Student: We have a nanobody and its target, a PqqD family peptide modification chaperone from Halomonas.

Target: MQKQLDISCCVQRAVSPLSSQVGDDLVLLSVERGMYYGVPVVGRRIWELMDKQVAISAICDQLMREFTVDRDTCENQVLDFIGQLEEEKLVKLVVSI

Starting nanobody: EVQLVESGGGLVQAGGSLRLSCAASGSISSDNPMGWYRQAPGKQRVVVASIEGDGRTDYSNSVKGRFTISRDNAKNTVYLQMNSLKPEDTAVYYCWLQATAFLFYWGQGTQVTVSS

Structure prediction before any mutation:
Amino acid sequence: MQKQLDISCCVQRAVSPLSSQVGDDLVLLSVERGMYYGVPVVGRRIWELMDKQVAISAICDQLMREFTVDRDTCENQVLDFIGQLEEEKLVKLVVSI
Amino acid sequence: EVQLVESGGGLVQAGGSLRLSCAASGSISSDNPMGWYRQAPGKQRVVVASIEGDGRTDYSNSVKGRFTISRDNAKNTVYLQMNSLKPEDTAVYYCWLQATAFLFYWGQGTQVTVSS
């Protein structure tokens, strides 16, 4: 089932990928897909924030406290990132009513 | 599912040439930036070259004038033509594709060894 992401969605990182830090970057390995993923510093921070279930809007709020970015750019880039991670089955979506 | 398959590495004498290829498949767009990193033994991974979806290219200073990056959007394949190779070009060369601002896909790497 394809789910349309918006900032109100809650997400949590999947437990299945292996992770390792290489320099300042995070590297993910999906054993299921046999694929490596590079995640630079800001993405690594998002990955850390998804350790427990969290709203995407809350991720954006936290990133704006830690980095210099406008709200629209933050939301668009975070949604793009999390959407691609969900497509790769590295993130789970939790629907809230 | 995205996959990157590199080829073209090998052993070459200084002054020689090699052409690396990286074929991308899966749910990707010709607009995604692609490029190459390299990592020499005991060193950090460094950028070599990049090509944007619109064809704009960028090179590290150490390879400008010797290396050329190009892409064939019909095949979703990026190439790195390496001329006038030097021993310091010896490294594992990794293809990458940038899916979003914070997510890159990496290939497994191909070894390039330049003998003096």
């Amino acid at each position: 089932m394809q789910k349309q992401l918006d900032i109100s969605c809650c997400v949590q990182r999947a437990v299945s990928p292996l992770s390792s830090q290489v320099g300042d970057d995070l590297v993910l390995l999906s054993v299921e897909r046999g694929m490596y993923y590079g995640v630079p510093v800001v993405g690594r921070r998002i990955w850390e924030l998804m350790d427990k279930q969290v709203a995407i809007s809350a991720i954006c709020d936290q990133l704006m406290r830690e980095f210099t970015v406008d709200r629209d750019t933050c939301e668009n880039q975070v949604l793009d990132f999390i959407g691609q991670l969900e497509e790769e089955k590295l993130v789970k979506l939790v629907v809230s009513i | 599912e995205v996959q990157l398959v590199e080829s073209g590495g090998g052993l070459v004498q200084a002054g020689g040439s090699l052409r690396l290829s990286c074929a991308a498949s899966g749910s990707i767009s010709s607009d995604n930036p692609m490029g190459w990193y390299r990592q020499a033994p005991g060193k950090q991974r460094v950028v070599v070259a990049s090509i944007e979806g619109d064809g704009r290219t960028d090179y590290s200073n150490s390879v400008k004038g010797r290396f050329t990056i190009s892409r064939d959007n019909a095949k979703n394949t990026v190439y790195l033509q390496m001329n006038s190779l030097k021993p310091e070009d010896t490294a594992v060369y990794y293809c990458w594709l940038q899916a979003t601002a914070f997510l890159f896909y990496w290939g497994q790497g191909t070894q390039v060894t330049v003998s003096s």

Numbering sequentially along each chain, how does the nanobody sit?

Tutor: Mainly on its CDR3 loop. Binder Thr100, Phe102 and Leu103 gather around target Phe81, on a helix, while the backbones of binder Phe104 and Trp106 hydrogen-bond to target Gly38 and Tyr36, on a strand. Every structure here, and every gain, loss or tie, is a computational estimate rather than a measurement. Each trial alters the binder and is compared with the reference, the best design so far.

Student: Take F102L with L103F. Phe102 touches target Val42, Gly43, Ile46, Gln77 and Phe81; Leu103 touches Tyr37, Phe81, Gln84 and Leu85. Would this outcompete the reference?

Tutor: No, it is predicted to lose. Leu102 gives up target Ile46 and Gln77, while Phe103 adds Glu88 and Leu90. The added ring may crowd its site.

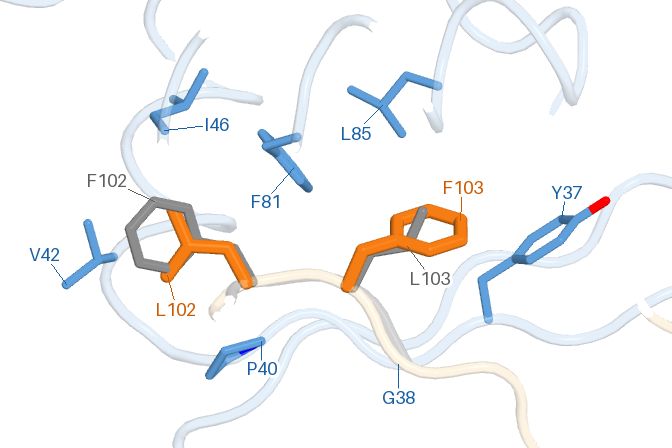
F102L and L103F near target Tyr37, Val42 and Phe81, with old side chains gray, new ones orange and target residues blue. Dashes in these pictures mark polar contacts in a single prediction; some don't hold up in repeat predictions, and the text doesn't count them.

Student: Neither Met34 in CDR1 nor Arg56 in CDR2 steadily touches the target. Say whether M34R with R56S raises binding.

Tutor: It does in the prediction, and this becomes the reference. Neither new residue makes steady contact, though binder Ser27 gains a backbone hydrogen bond to target Gln84. Any effect is probably indirect.

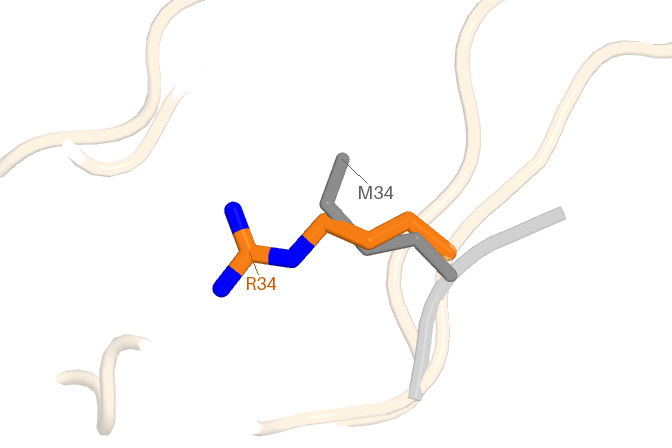
M34R, with no target residue close enough to draw.

Student: Ala101 touches target Gln77, and Phe104 lies against Gly38 and Pro40. Is A101K with F104R worse at binding?

Tutor: Yes, it is predicted to be worse. Lys101 still meets Gln77, and Arg104 keeps the backbone bond but loses the packing. Charge may suit that nonpolar patch poorly.

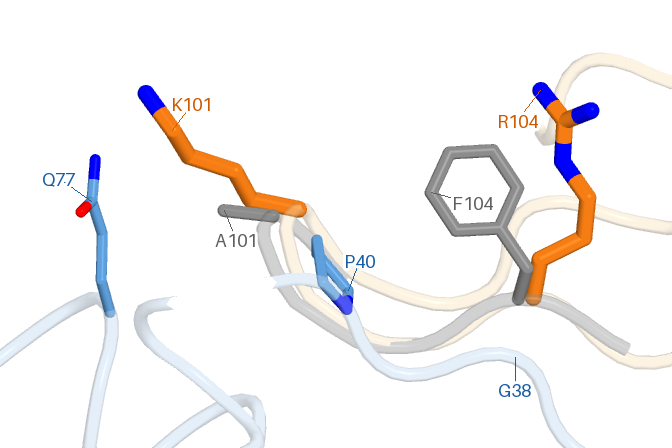
A101K and F104R beside target Gly38, Pro40 and Gln77.

Student: Ala99 touches target Gln84. Tyr105 rests on Met35 and Tyr37 and hydrogen-bonds to Gln84 and Glu88. Would A99D with Y105R win?

Tutor: No, it would plausibly lose. Asp99 keeps its contact, and Arg105 forms a salt bridge with Glu88 but leaves Gln84. An exposed charge pair may not repay the cost of shedding water.

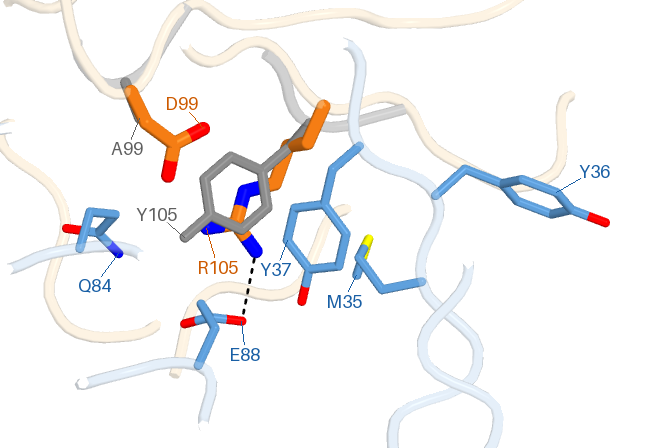
A99D and Y105R near target Tyr37, Gln84 and Glu88.

Student: Does T100V with F104L raise binding? Thr100 touches target Asp80 and Phe81, and Phe104 covers Gly38 and Pro40.

Tutor: It doesn't; computed binding falls. Both keep their partners and Val100 adds Gln84, though binder Ser27 loses its hydrogen bond. The contacts offer no clear explanation.

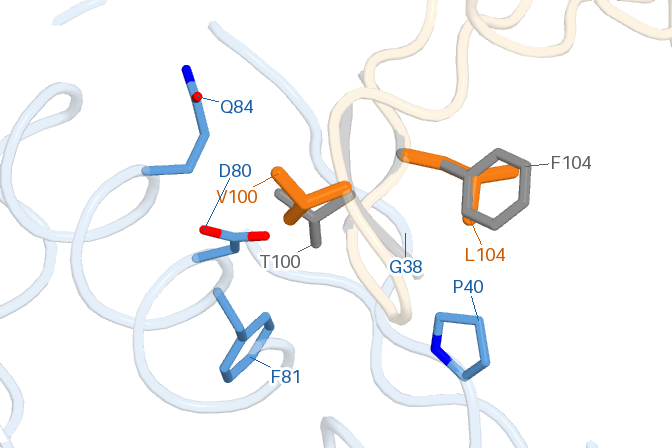
T100V and F104L with target Pro40, Asp80 and Phe81.

Student: Is F102V with L103N worse, given that Phe102 and Leu103 both press on target Phe81?

Tutor: Yes, far worse in the prediction, with no reliable pose. Shrinking one hydrophobic side chain and making its neighbor polar probably undermines the core.

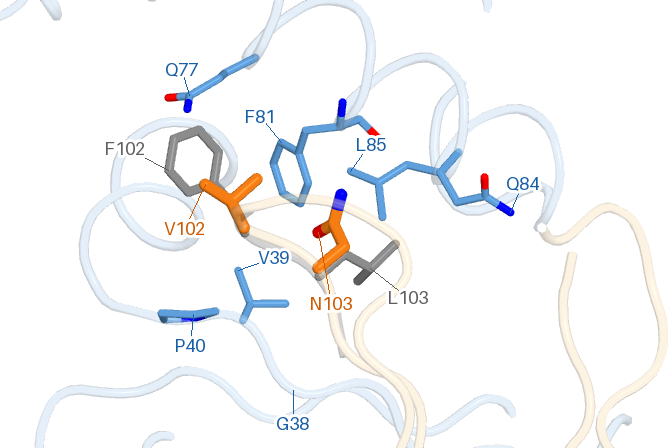
F102V and L103N overlaid on the reference pose, near target Phe81 and Leu85.

Student: Would Y105M alone outcompete the reference? It replaces the tyrosine that hydrogen-bonds to target Gln84 and Glu88.

Tutor: Yes, plausibly it would, and it becomes the reference. Met105 loses those bonds but still touches target Met35, Tyr37, Gln84 and Glu88. Binder Trp106 gains Tyr37, and binder Gln3 bonds to the backbone of target Arg33. A flexible nonpolar chain may let its neighbors settle better.

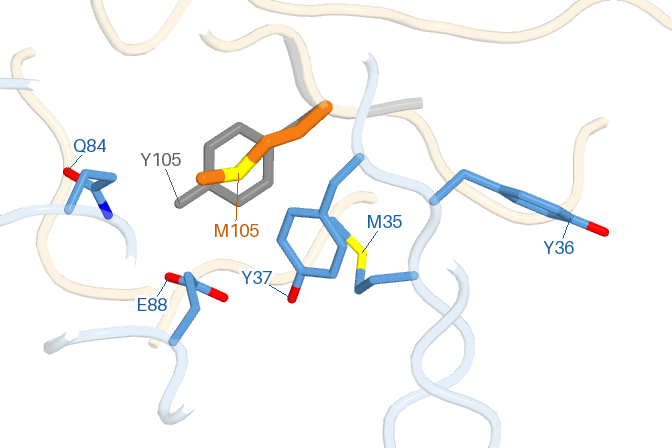
Y105M among target Met35, Tyr37, Gln84 and Glu88.

Student: Ile28 in CDR1 only grazes target Gln84. Say whether I28V raises binding.

Tutor: It doesn't; predicted binding is about flat, so the reference stays. Val28 has no steady contact, suggesting that the lost methyl contributes little.

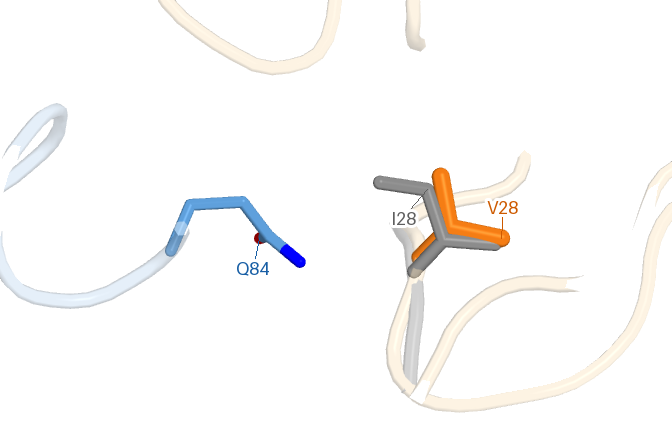
I28V near target Gln84.

Student: Thr100 now touches target Asp80, Phe81 and Gln84, and Phe104 touches Pro40. Is T100S with F104W worse?

Tutor: Yes, it is modelled as worse. Trp104 gains no partners, and Ser100 keeps only Asp80, perhaps for want of threonine's methyl.

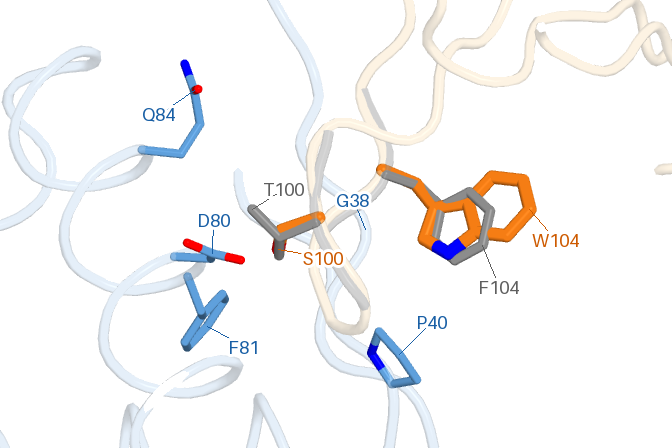
T100S and F104W with target Pro40, Asp80 and Phe81.

Student: Would T100S with F104L win, starting from those same contacts?

Tutor: No, it is expected to lose. Ser100 again keeps only target Asp80, and Leu104 leaves Pro40. The shared serine is suspect, though never tested alone.

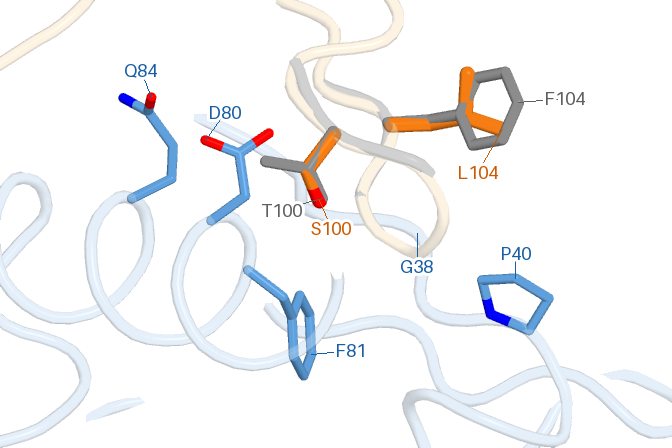
T100S and F104L with target Pro40, Asp80 and Phe81.

Student: Ser27 in CDR1 skims target Gln84 and Glu87, while Leu103 nestles against Tyr37, Phe81 and Leu85. Does S27G with L103P raise binding?

Tutor: It doesn't; predicted binding drops sharply and no dependable pose emerges. Proline lacks leucine's reach and constrains the backbone, making it the likelier cause.

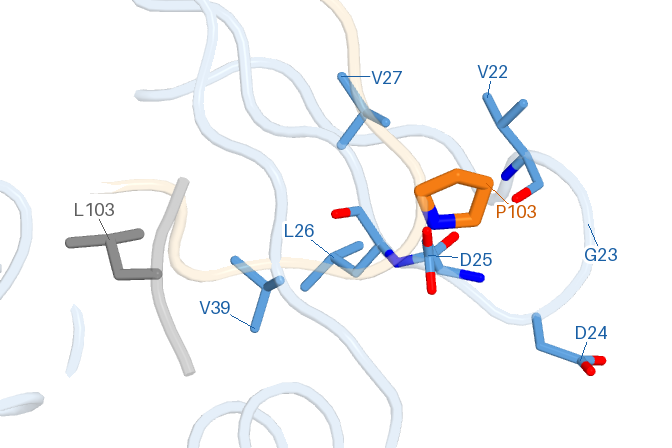
L103P overlaid on the reference pose, with target Val22 through Val27 and Val39.

Student: Is F102W with M105F worse? Phe102 sits between target Val42, Ile46 and Phe81, and Met105 lies on Met35 and Tyr37.

Tutor: Yes, the prediction is far worse. Trp102 adds target Val78 and Phe105 keeps methionine's partners, but binder Gln3 loses its bond. The larger rings may strain the fit despite touching more.

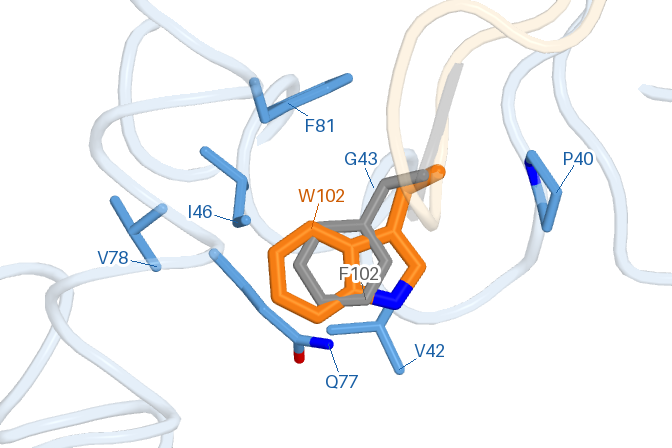
F102W among target Val42, Ile46, Val78 and Phe81.

Student: Would S27N with M105L outcompete the reference? Ser27 brushes target Gln84 and Glu87; Met105 spans Met35, Tyr37, Gln84 and Glu88.

Tutor: No, it would plausibly lose. Asn27 stays peripheral, while Leu105 loses Gln84 and Glu88. Shorter, branched leucine seems unable to span strand and helix.

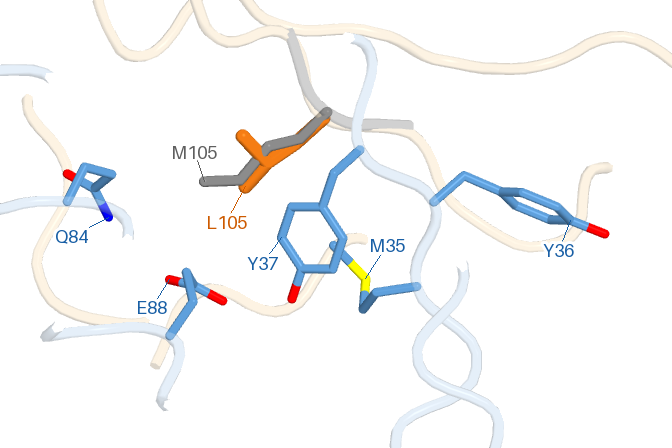
M105L near target Met35, Tyr37, Gln84 and Glu88.

Student: Say whether L103F with F104H raises binding. Leu103 touches target Tyr37, Phe81, Gln84 and Leu85, and Phe104 touches Pro40.

Tutor: It doesn't; computed binding falls steeply. Phe103 adds target Val39, Glu88 and Leu90, His104 trades Pro40 for Gly38, and binder Ala101 leaves target Gln77. Again, a ring at 103 may displace the loop.

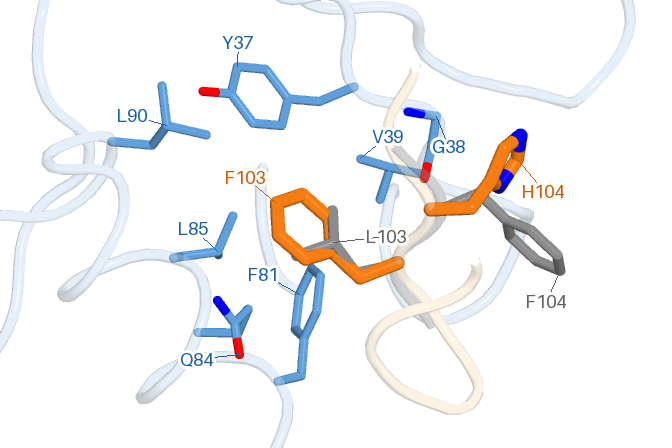
L103F and F104H near target Tyr37, Val39, Phe81 and Leu90.

Student: Is F102V with M105W worse? Phe102 reaches target Ile46 and Phe81, and Met105 rests on Tyr37.

Tutor: Yes, it is predicted to be much worse, without a trustworthy pose. Valine may underfill one site, tryptophan may crowd the other, or both.

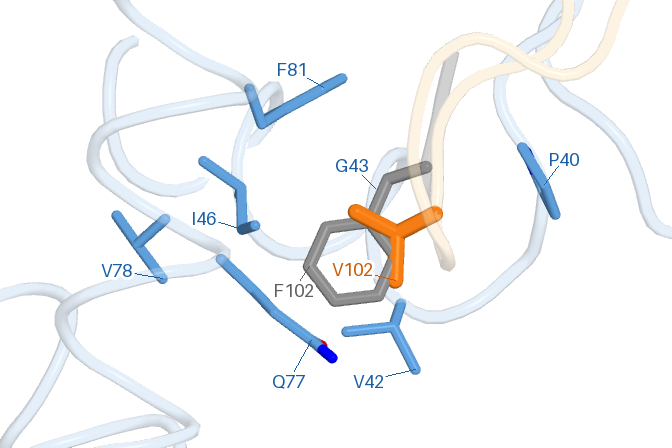
F102V among target Val42, Ile46 and Phe81.

Student: Would F104Y with M105Y win? Phe104 touches target Pro40, and Met105 lies between Met35 and Glu88.

Tutor: No, it is expected to lose heavily. Tyr104 adds packing on target Gly38, and Tyr105 restores the hydrogen bonds to Gln84 and Glu88 but leaves Met35. Binder Gln3 and Gln108 also lose contacts. This fits the earlier preference for methionine, though Tyr104 may contribute.

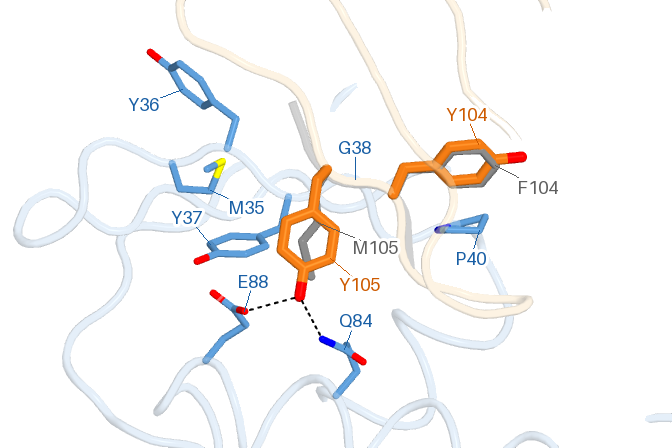
F104Y and M105Y with target Met35, Pro40, Gln84 and Glu88.

Student: Does F102I with L103D raise binding? Phe102 and Leu103 flank target Phe81.

Tutor: It doesn't; predicted binding is far lower, with no credible pose. Burying aspartate's charge beside target Phe81 and Leu85 is probably costly, and isoleucine may also fit poorly.

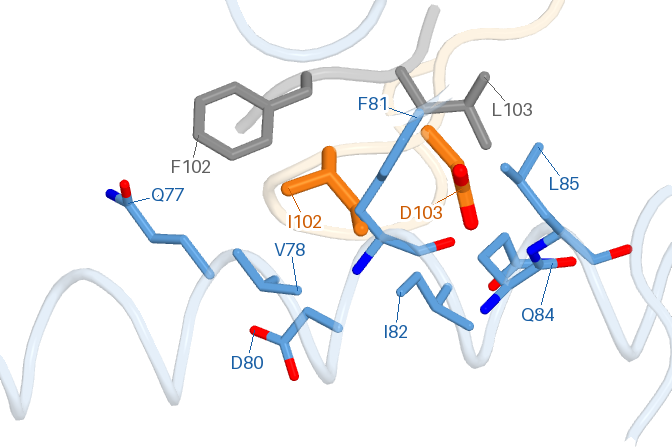
F102I and L103D overlaid on the reference pose, near target Asp80, Phe81 and Leu85.

Student: Is F102L with F104I worse? Phe102 touches target Val42, Gly43, Ile46, Gln77 and Phe81, and Phe104 touches Pro40.

Tutor: No, it is predicted to be better, and becomes the reference. Leu102 keeps only Val42 and Phe81, and Ile104 only the backbone bond to Gly38, so contacts don't explain the gain. Isoleucine's preference for strand geometry might help, but neither substitution is isolated. Leu102's earlier loss may therefore reflect its partner, Phe103.

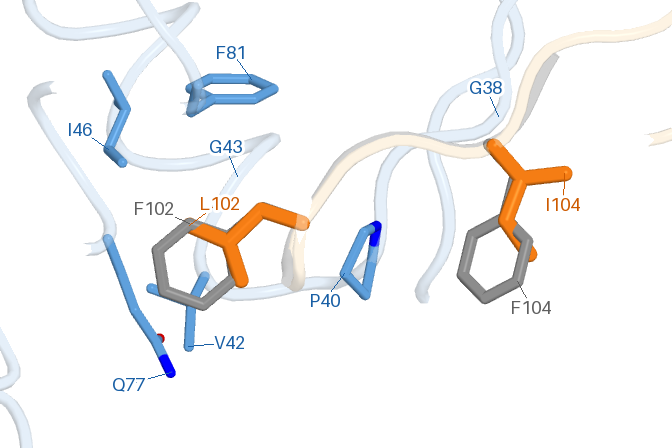
F102L and F104I with target Gly38, Pro40, Val42 and Phe81.

Student: Which design is best overall?

Tutor: That one, carrying M34R, R56S, F102L, F104I and Y105M. It has a confident modelled interface and is predicted to bind far better than the start.

Final nanobody: EVQLVESGGGLVQAGGSLRLSCAASGSISSDNPRGWYRQAPGKQRVVVASIEGDGSTDYSNSVKGRFTISRDNAKNTVYLQMNSLKPEDTAVYYCWLQATALLIMWGQGTQVTVSS

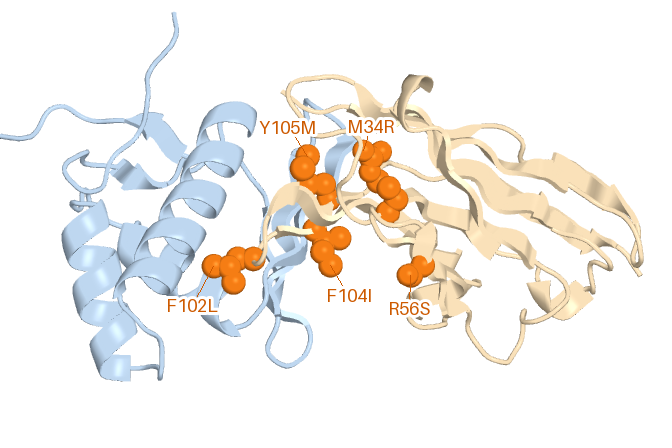
The final complex, target pale blue and binder pale orange, with side chains that differ from the start as orange spheres.

Student: So what does this target want from a binder?

Tutor: The predictions favor a hydrophobic CDR3 around target Phe81, with backbone bonds from binder 104 and Trp106 to target Gly38 and Tyr36. On the binder, they favor threonine at 100, leucine or phenylalanine at 102, leucine at 103, isoleucine at 104 alongside Leu102, and flexible methionine at 105 across target Met35, Tyr37 and Glu88.

They disfavor new charges in CDR3, valine, isoleucine or tryptophan at 102, polar residues, proline or phenylalanine at 103, and rings at 105. Most of those warnings come from paired substitutions, so individual blame is uncertain. Here, extra contacts or hydrogen bonds are an unreliable guide to better predicted binding.